The target is an HTH ArsR-type domain-containing protein from Methanocorpusculaceae, or possibly one domain of it, with the sequence: MTEQIFKALGDATRLRIVALLMQRELCVCEVMDCLDLSQPNASRHLTILKNAGVLSGRKQAQWAYYKISETFPEELYQYLSKTAPEIPGYAAAIERLHNSTAAEKCGCTHEEKKS

The starting binder is a nanobody of 120 residues: EVQLVESGGGLVQAGGSLRLSCAASGFSSSNNYMTWYRQAPGKEREWVAAINDRGVPFYADSVKGRFTISRDNSKNTVYLQMNSLKPEDTAVYYCNVIIDREGSPEREYWGQGTQVTVSS

Co-folded model of the target and the binder:
Amino acid sequence: MTEQIFKALGDATRLRIVALLMQRELCVCEVMDCLDLSQPNASRHLTILKNAGVLSGRKQAQWAYYKISETFPEELYQYLSKTAPEIPGYAAAIERLHNSTAAEKCGCTHEEKKS
Amino acid sequence: EVQLVESGGGLVQAGGSLRLSCAASGFSSSNNYMTWYRQAPGKEREWVAAINDRGVPFYADSVKGRFTISRDNSKNTVYLQMNSLKPEDTAVYYCNVIIDREGSPEREYWGQGTQVTVSS
């Protein structure tokens, strides 16, 4: 269990994915756009992280969504949250997530409601 | 019905401080992601700060070290403490929430905005 988590986190791309998903739940296409990954590559990494218990996944319509698992060890979460800014490409990925139209391009947009 | 109401904006001189509040209703305080954005006249809306469902904050580089985002789940409210304000911080500040609803698509909601004006 613990070994599987560390094996899953022992990859630069998967660390970037985890750091990105600490912000919020994302669909596969949003992960692809923020990190400039192909769909097969993103899906493979997300599956590895899910199978290790780092992420949980769900499907809605034709899209898969991922978030940090509620069972992921809190101490590891806190460590990664403090070290994430040191990951190469972190700032750029977060900026793309919040300032890009990735969700609109992908069609996995959140439904916007007027308040 | 989900509603977000921003408050705390106003006019302040450079170097001053303001605290924005975003009072939320119509959803559980868990399983949601709250974000502050701002939009200056003639500019695109830009990200300022976010706080996840575990209370971990994130900041845009332009505000890091000066702004602090926090949440009070008992009041279902998110705050943005803005210190060392600069004229370039002048904008309408918007609260945003993305709600993770089991069995339903995630929903994104926006508040009406609150004006922050920083004079030199």
């Amino acid at each position: 269990m613990t070994e599987q988590i560390f094996k899953a986190l022992g990859d630069a791309t998967r660390l970037r994915i985890v750091a990105l998903l600490m912000q919020r739940e994302l669909c596969v296409c949003e992960v692809m756009d923020c990190l400039d990954l192909s769909q097969p590559n993103a899906s493979r990494h997300l599956t590895i992280l899910k199978n290790a218990g780092v992420l949980s996944g769900r499907k809605q319509a034709q899209w898969a969504y991922y978030k940090i698992s509620e069972t992921f060890p809190e101490e590891l979460y806190q460590y990664l949250s403090k070290t994430a800014p040191e990951i190469p490409g972190y700032a750029a990925a977060i900026e793309r997530l919040h300032n890009s139209t990735a969700a609109e391009k992908c069609g996995c947009t959140h439904e916007e409601k007027k308040s | 019905e989900v509603q977000l109401v921003e408050s705390g904006g106003g006019l302040v001189q450079a170097g001053g401080s303001l605290r924005l509040s975003c009072a939320a209703s119509g959803f559980s305080s868990s399983n949601n992601y709250m974000t502050w954005y701002r939009q200056a006249p003639g500019k695109e809306r830009e990200w300022v700060a976010a706080i996840n469902d575990r209370g971990v904050p994130f900041y845009a580089d332009s505000v890091k070290g000066r702004f602090t985002i926090s949440r009070d789940n008992s009041k279902n409210t998110v705050y943005l403490q803005m210190n060392s304000l600069k004229p370039e911080d002048t904008a309408v500040y918007y609260c945003n929430v993305i709600i993770d609803r089991e069995g339903s698509p995630e929903r994104e909601y926006w508040g009406q905005g609150t004006q922050v004006t920083v004079s030199s």

Residues are numbered sequentially along each chain, not by an antibody scheme. One part of the site is mainly helical and includes target Met22, Gln23, Glu74, Tyr77, Ile94 and His98. It meets the nanobody's CDR1, CDR2 and framework. The other part, which meets CDR3, consists of loops and strands, including target Arg24 and Glu25, the stretch from Arg58 to Lys67, and the tail from Cys108 onward.

All complexes described here are computed models, and every binding outcome is a prediction drawn from them, not a measurement. Each mutant is compared with the baseline, the best design up to that point.

## Mutant 1: position 104

Arginine in place of Ser104, in CDR3, is predicted to be advantageous. The serine only grazes target Gln60, and the arginine only grazes target Arg58. Elsewhere, binder Trp47 gains packing against target Glu95, while binder Arg54 loses a hydrogen bond to the backbone of target Ser69. These contacts do not readily explain the gain. Arg104 enters the baseline.

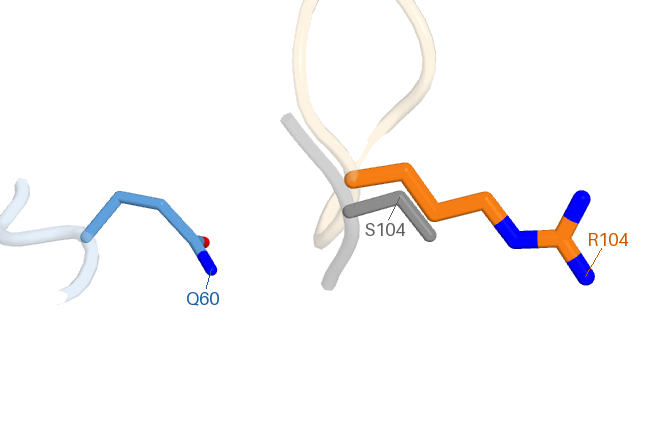
Arginine (orange, the new side chain) in place of Ser104 (gray, the old), with target Gln60 (blue). Only one of the repeated predictions is pictured each time, with dashes for its possible hydrogen bonds; the description keeps to bonds found in a majority of the models.

## Mutant 2: position 108

With lysine in place of Glu108, also in CDR3, predicted affinity increases. The glutamate pairs its backbone with that of target Glu111 but lies close to the like charge of target Glu112. The lysine forms a salt bridge with target Glu104, packs against Thr109 and Glu111, and makes backbone hydrogen bonds with His110 and Glu112.

Nearby, binder Pro105 settles against target His110. Binder Glu106 loses a hydrogen bond to that histidine, gains backbone pairing with target Cys108 and approaches the like charge of target Glu30. The charge reversal probably helps by turning repulsion from an acidic tail into attraction. Lys108 is carried forward.

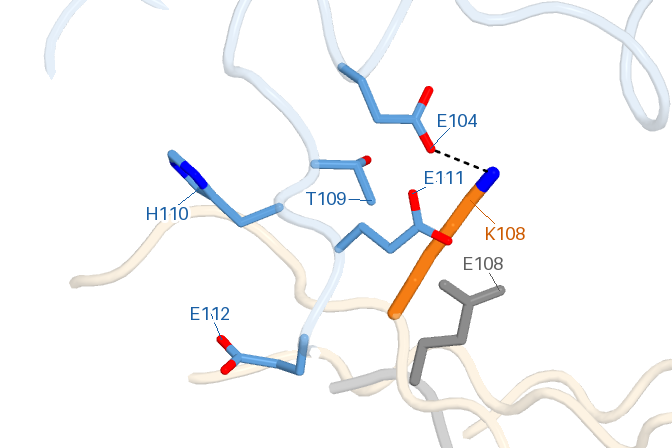
Lysine in place of Glu108, with target Glu104, Thr109, His110, Glu111 and Glu112.

## Mutant 3: position 33

Asparagine in place of Tyr33, in CDR1, is predicted to be tolerated. The tyrosine hydrogen-bonds to target Gln23 and His98 and packs against both, as well as Arg24. The smaller asparagine no longer reaches His98, but it bonds to the Gln23 backbone and still rests on Arg24, which seems to suffice. The baseline keeps tyrosine.

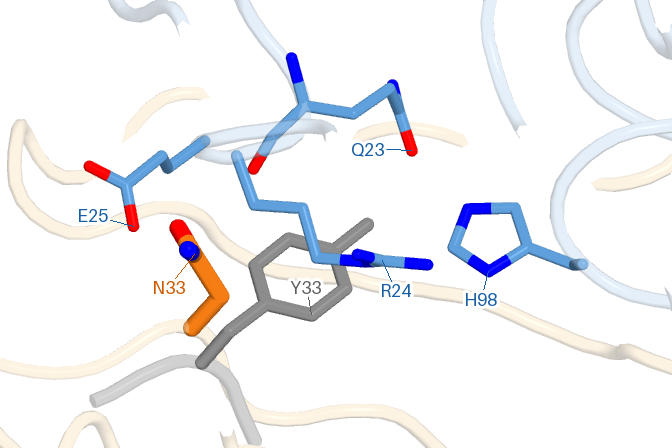
Asparagine in place of Tyr33, with target Gln23, Arg24, Glu25 and His98.

## Mutant 4: positions 33 and 58

A mutant with lysine in place of Tyr33 and isoleucine in place of Phe58, in CDR2, underperforms severely in silico. Both original rings lie against target Gln23, and without them the binder cannot be placed reliably. A positive charge near target Arg24 could be responsible, as could the loss of aromatic packing, but the effects cannot be separated. Neither substitution is kept.

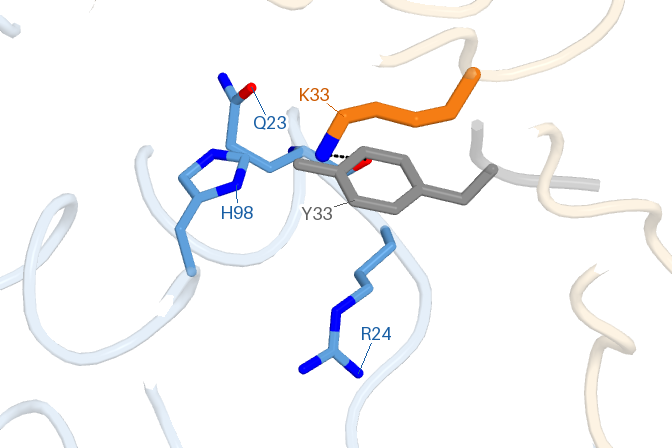
Lysine in place of Tyr33, with target Gln23, Arg24 and His98.

## Mutant 5: position 104

Glutamate in place of Arg104 leaves predicted affinity about the same. In the baseline, the arginine's backbone hydrogen-bonds to target Gln60, which the glutamate merely brushes. That a charge reversal matters so little argues against an electrostatic role for this side chain. Arginine stays.

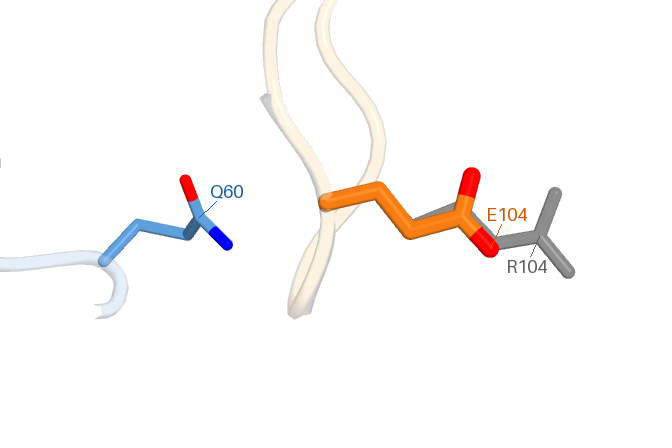
Glutamate in place of Arg104, with target Gln60.

## Mutant 6: position 33

Phenylalanine in place of Tyr33 performs on a par with the baseline in silico. Removing the hydroxyl removes the hydrogen bonds to target Gln23 and His98, while the ring still packs against these residues and Arg24. The bonds thus appear dispensable, perhaps because water can serve the same partners. The substitution is not adopted.

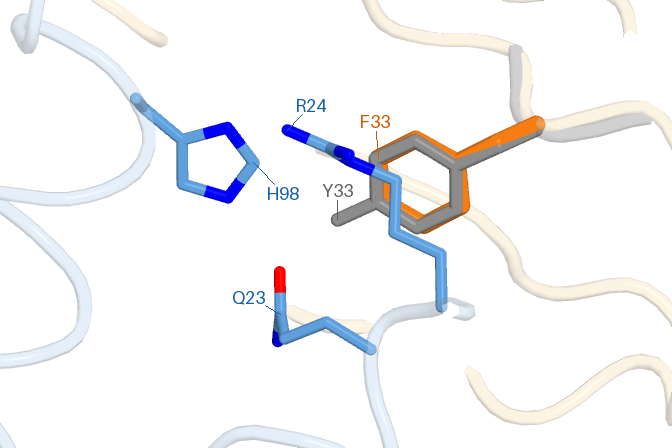
Phenylalanine in place of Tyr33, with target Gln23, Arg24 and His98.

## Mutant 7: position 103

Serine in place of Gly103, in CDR3, is predicted to be neutral. Either residue makes only glancing contact with target Gln60. Binder Glu106 loses its backbone pairing with target Cys108, at no evident net cost. Glycine remains.

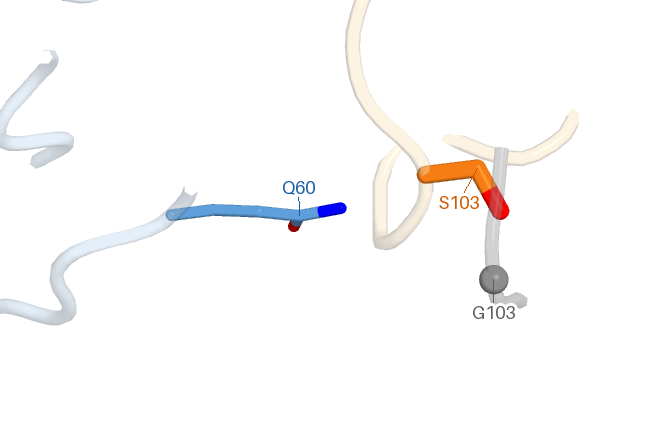
Serine in place of Gly103, with target Gln60 and the old binder laid onto the new pose.

## Mutant 8: position 104

With tyrosine in place of Arg104, predicted affinity is essentially unchanged. The backbone hydrogen bond to target Gln60 gives way to a faint contact, and the ring finds no surface to pack against. The baseline stands.

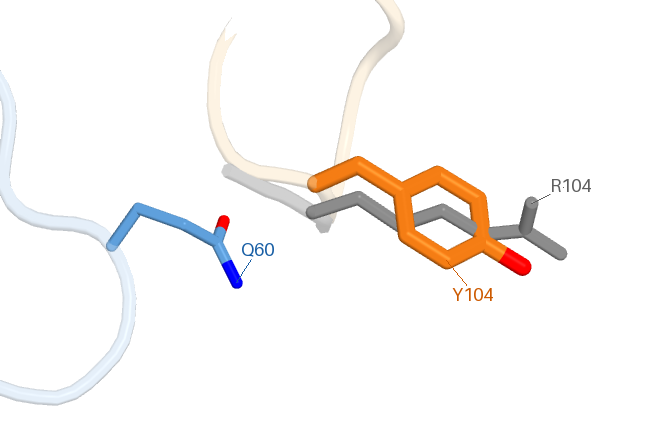
Tyrosine in place of Arg104, with target Gln60.

## Mutant 9: position 106

Leucine in place of Glu106, in CDR3, outperforms the baseline in silico. The glutamate has a salt bridge with target Arg58 and packs against Tyr65, but it also sits near the acidic Glu25 and Glu30. Leucine gives up the salt bridge, packs against target Glu25, Tyr65 and Thr109, and preserves the backbone pairing with Cys108 and His110.

Binder Asp100 also gains packing against target Glu25 and a salt bridge with Lys67, and the backbone of binder Arg104 bonds to target Arg58. Relief from repulsion, together with nonpolar packing, plausibly outweighs the lost ion pair. Leu106 joins the baseline.

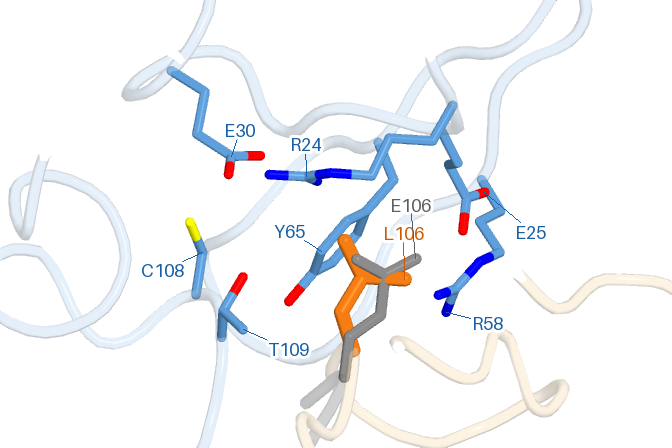
Leucine in place of Glu106, with target Arg24, Glu25, Glu30, Arg58, Tyr65, Cys108 and Thr109.

## Mutant 10: position 54

Methionine in place of Arg54, in CDR2, is predicted to be highly damaging. Arginine forms a salt bridge with target Glu74 while lying against Tyr77, and methionine retains only the packing. The losses spread: binder Tyr37 no longer packs against target His98, nor binder Phe58 against target Met22, and the backbone of binder Trp47 loses its bond to target Asn99. The salt bridge may therefore help to seat this whole face of the nanobody. Arg54 is retained.

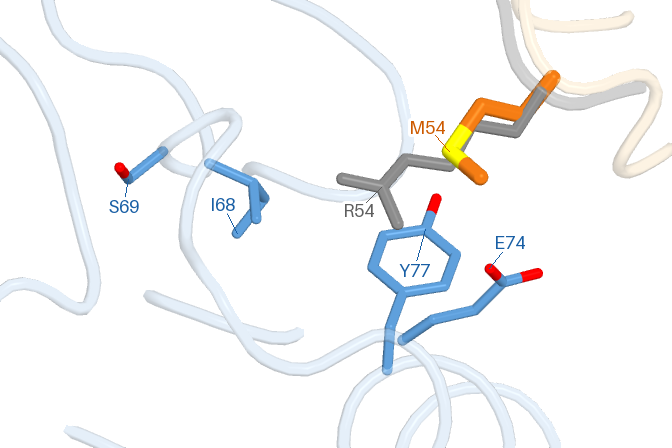
Methionine in place of Arg54, with target Ile68, Ser69, Glu74 and Tyr77.

## Mutant 11: positions 33 and 101

Leucine in place of Tyr33, combined with glutamate in place of Arg101 in CDR3, increases predicted affinity. The tyrosine, which in this baseline packs against target Arg24 and Glu25, gives way to a leucine resting on Gln23 and Arg24. Binder Arg101 scarcely meets target Arg58, whereas the glutamate hydrogen-bonds to it through its own backbone. Binder Tyr37 gains a hydrogen bond to target His98, and binder Asp100 loses a salt bridge with target Arg58.

The leucine may fit better, or removing a positive charge near target Arg58 may help, but neither substitution can be credited alone. Both are carried forward.

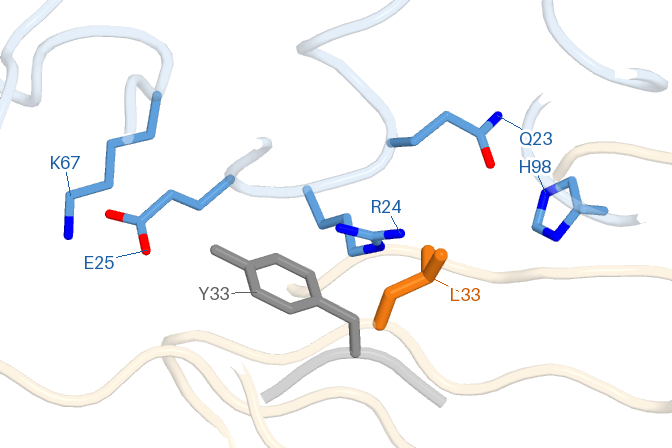
Leucine in place of Tyr33, with target Gln23, Arg24, Glu25, Lys67 and His98.

## Mutant 12: position 28

Threonine in place of Ser28, in CDR1, makes no appreciable difference in silico. Neither residue has a lasting contact with the target, so the added methyl group has nothing to engage. Serine is kept.

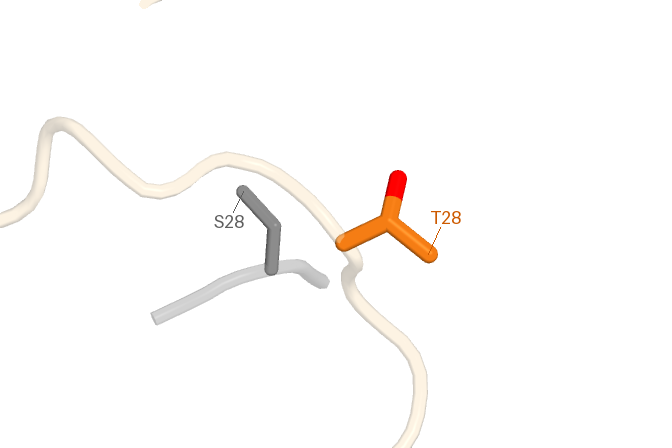
Threonine in place of Ser28, with no target residue near enough to be drawn.

## Mutant 13: position 54

With aspartate in place of Arg54, predicted affinity decreases sharply. Modeling yields no dependable arrangement of the complex. A short acidic side chain cannot reproduce the salt bridge with target Glu74, would probably repel it, and offers little surface to target Tyr77. Together with the methionine mutant, this suggests that the positive charge matters. The baseline keeps arginine.

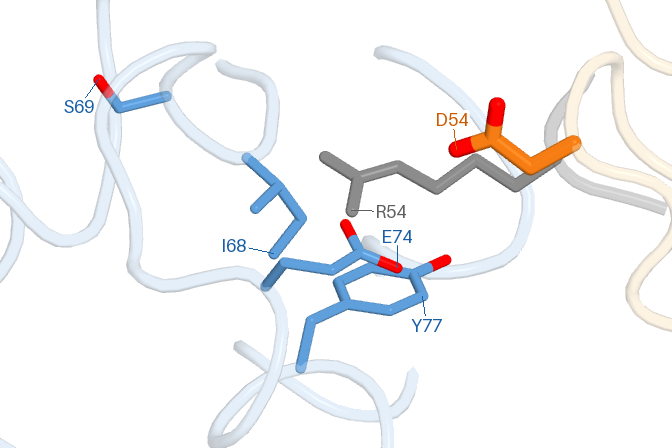
Aspartate in place of Arg54, with target Ile68, Ser69, Glu74 and Tyr77 and the mutant laid onto the earlier design's pose.

## Mutant 14: position 104

Methionine in place of Arg104 is predicted to be tolerated. Both residues hydrogen-bond to target Arg58 and Gln60 through the binder's main chain, which needs no particular side chain. Glutamate, tyrosine and methionine have each matched arginine, leaving its earlier advantage over serine unexplained. The baseline is unchanged.

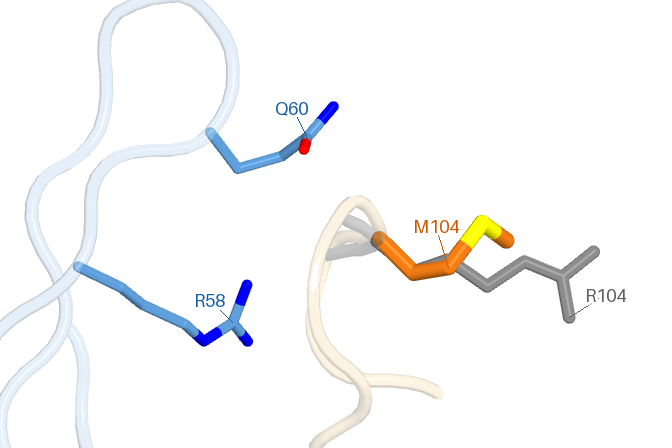
Methionine in place of Arg104, with target Arg58 and Gln60.

## Mutant 15: position 109

Leucine in place of Tyr109, in CDR3, neither outperforms nor underperforms in silico. Both side chains pack against target Glu112, a contact that apparently requires neither ring nor hydroxyl. Tyrosine stays.

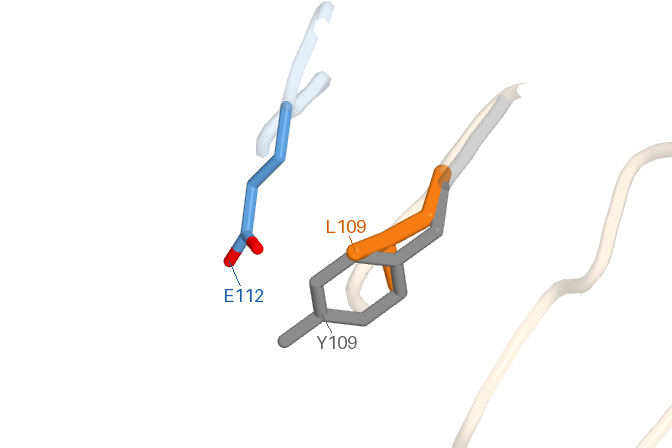
Leucine in place of Tyr109, with target Glu112.

## Mutant 16: position 52

Glutamate in place of Asn52, in CDR2, is predicted to be severely damaging. The asparagine hydrogen-bonds to target Tyr77 and the backbone of target Met22, whereas the mutant settles into no credible complex. Glutamate is longer, charged and unable to donate a hydrogen bond to a backbone carbonyl, and any of these differences could disrupt the fit. Asn52 is retained.

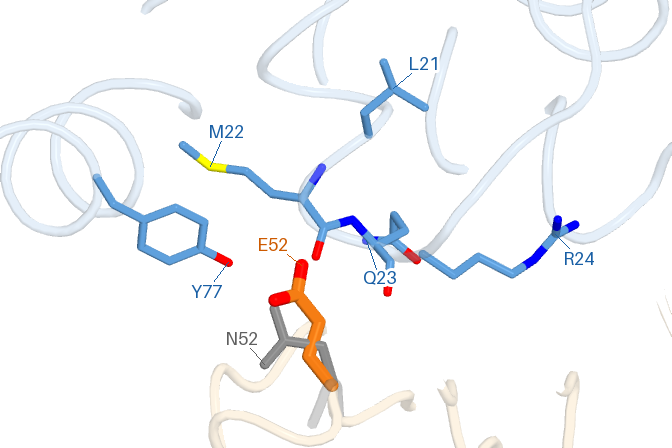
Glutamate in place of Asn52, with target Leu21, Met22, Gln23, Arg24 and Tyr77 and the mutant laid onto the earlier design's pose.

## Mutant 17: position 103

Asparagine in place of Gly103 leaves predicted affinity much as it was. The glycine's backbone now bonds to target Gln60, while asparagine only skims Arg58 and Gln60. As with serine, the loop seems to accommodate a side chain without profiting from it. Glycine remains in the baseline.

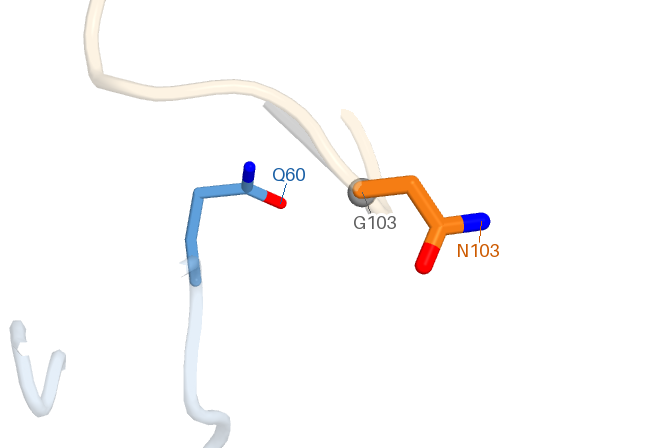
Asparagine in place of Gly103, with target Gln60.

## Mutant 18: position 100

Serine in place of Asp100, in CDR3, is predicted to be advantageous. The aspartate forms a salt bridge with target Lys67 but presses against the like charge of target Glu25. Serine keeps that packing and hydrogen-bonds to Glu25 instead. Target Lys67 finds a new hydrogen-bond partner in binder Asn31, and binder Trp47 bonds to target Glu95, although binder Arg107 loses a salt bridge with target Glu112. As at position 106, removing an acid beside Glu25 appears to be worth a salt bridge. Ser100 is adopted.

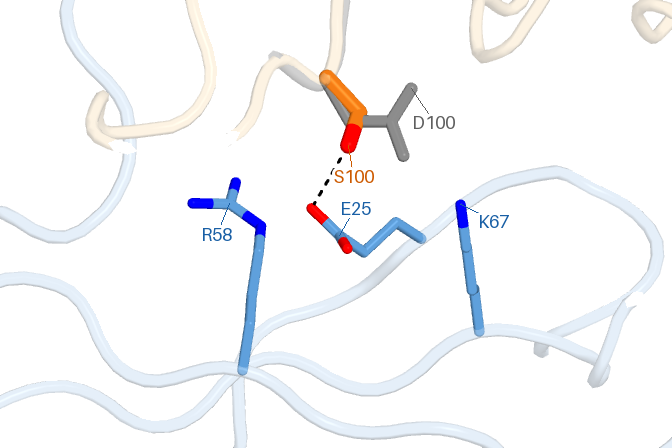
Serine in place of Asp100, with target Glu25, Arg58 and Lys67.

## The resulting design

The best design overall carries Leu33, Ser100, Glu101, Arg104, Leu106 and Lys108. It far outperforms the starting nanobody in silico, and its interface is modeled with confidence.

Its sequence is: EVQLVESGGGLVQAGGSLRLSCAASGFSSSNNLMTWYRQAPGKEREWVAAINDRGVPFYADSVKGRFTISRDNSKNTVYLQMNSLKPEDTAVYYCNVIISEEGRPLRKYWGQGTQVTVSS

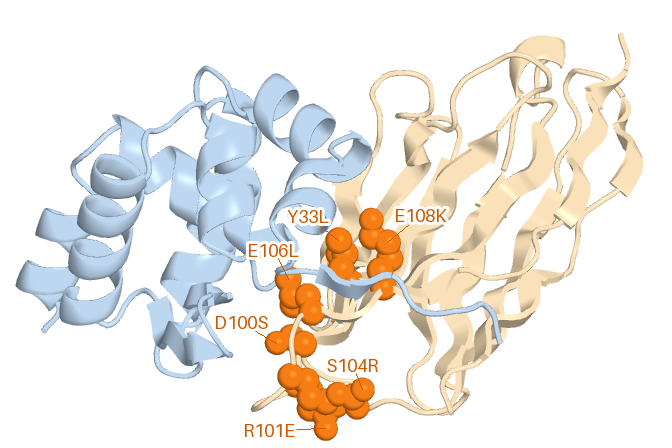
The whole final complex, with the target in pale blue, the binder in pale orange and the side chains that differ from the start as orange spheres.

## What the target asks of a binder

At the helical part of the site, the predictions favor leaving CDR2 intact: a long, positive side chain at 54 for target Glu74 and Tyr77, and a small neutral amide at 52 for Tyr77 and the Met22 backbone. Binder Phe58 covers target Met22 and Gln23, while framework Tyr37 and Trp47 engage target His98, though none of these is tested alone. Position 33 accepts varied uncharged residues against target Gln23 and Arg24.

In CDR3, the predictions favor a small hydrogen-bond donor at 100 for target Glu25, a nonpolar side chain at 106 against target Tyr65 and Thr109, and a positive one at 108 for target Glu104. Binder 106 and 108 also pair their backbones with the target's tail. Positions 28, 103, 104 and 109 are comparatively permissive, although arginine is preferred to serine at 104.

The models disfavor removing the charge at 54, and combining lysine at 33 with isoleucine at 58. Most consistently, they disfavor acidic side chains at 52, 54, 100, 106 and 108, even where, as at 100 and 106, the acid can form a salt bridge of its own.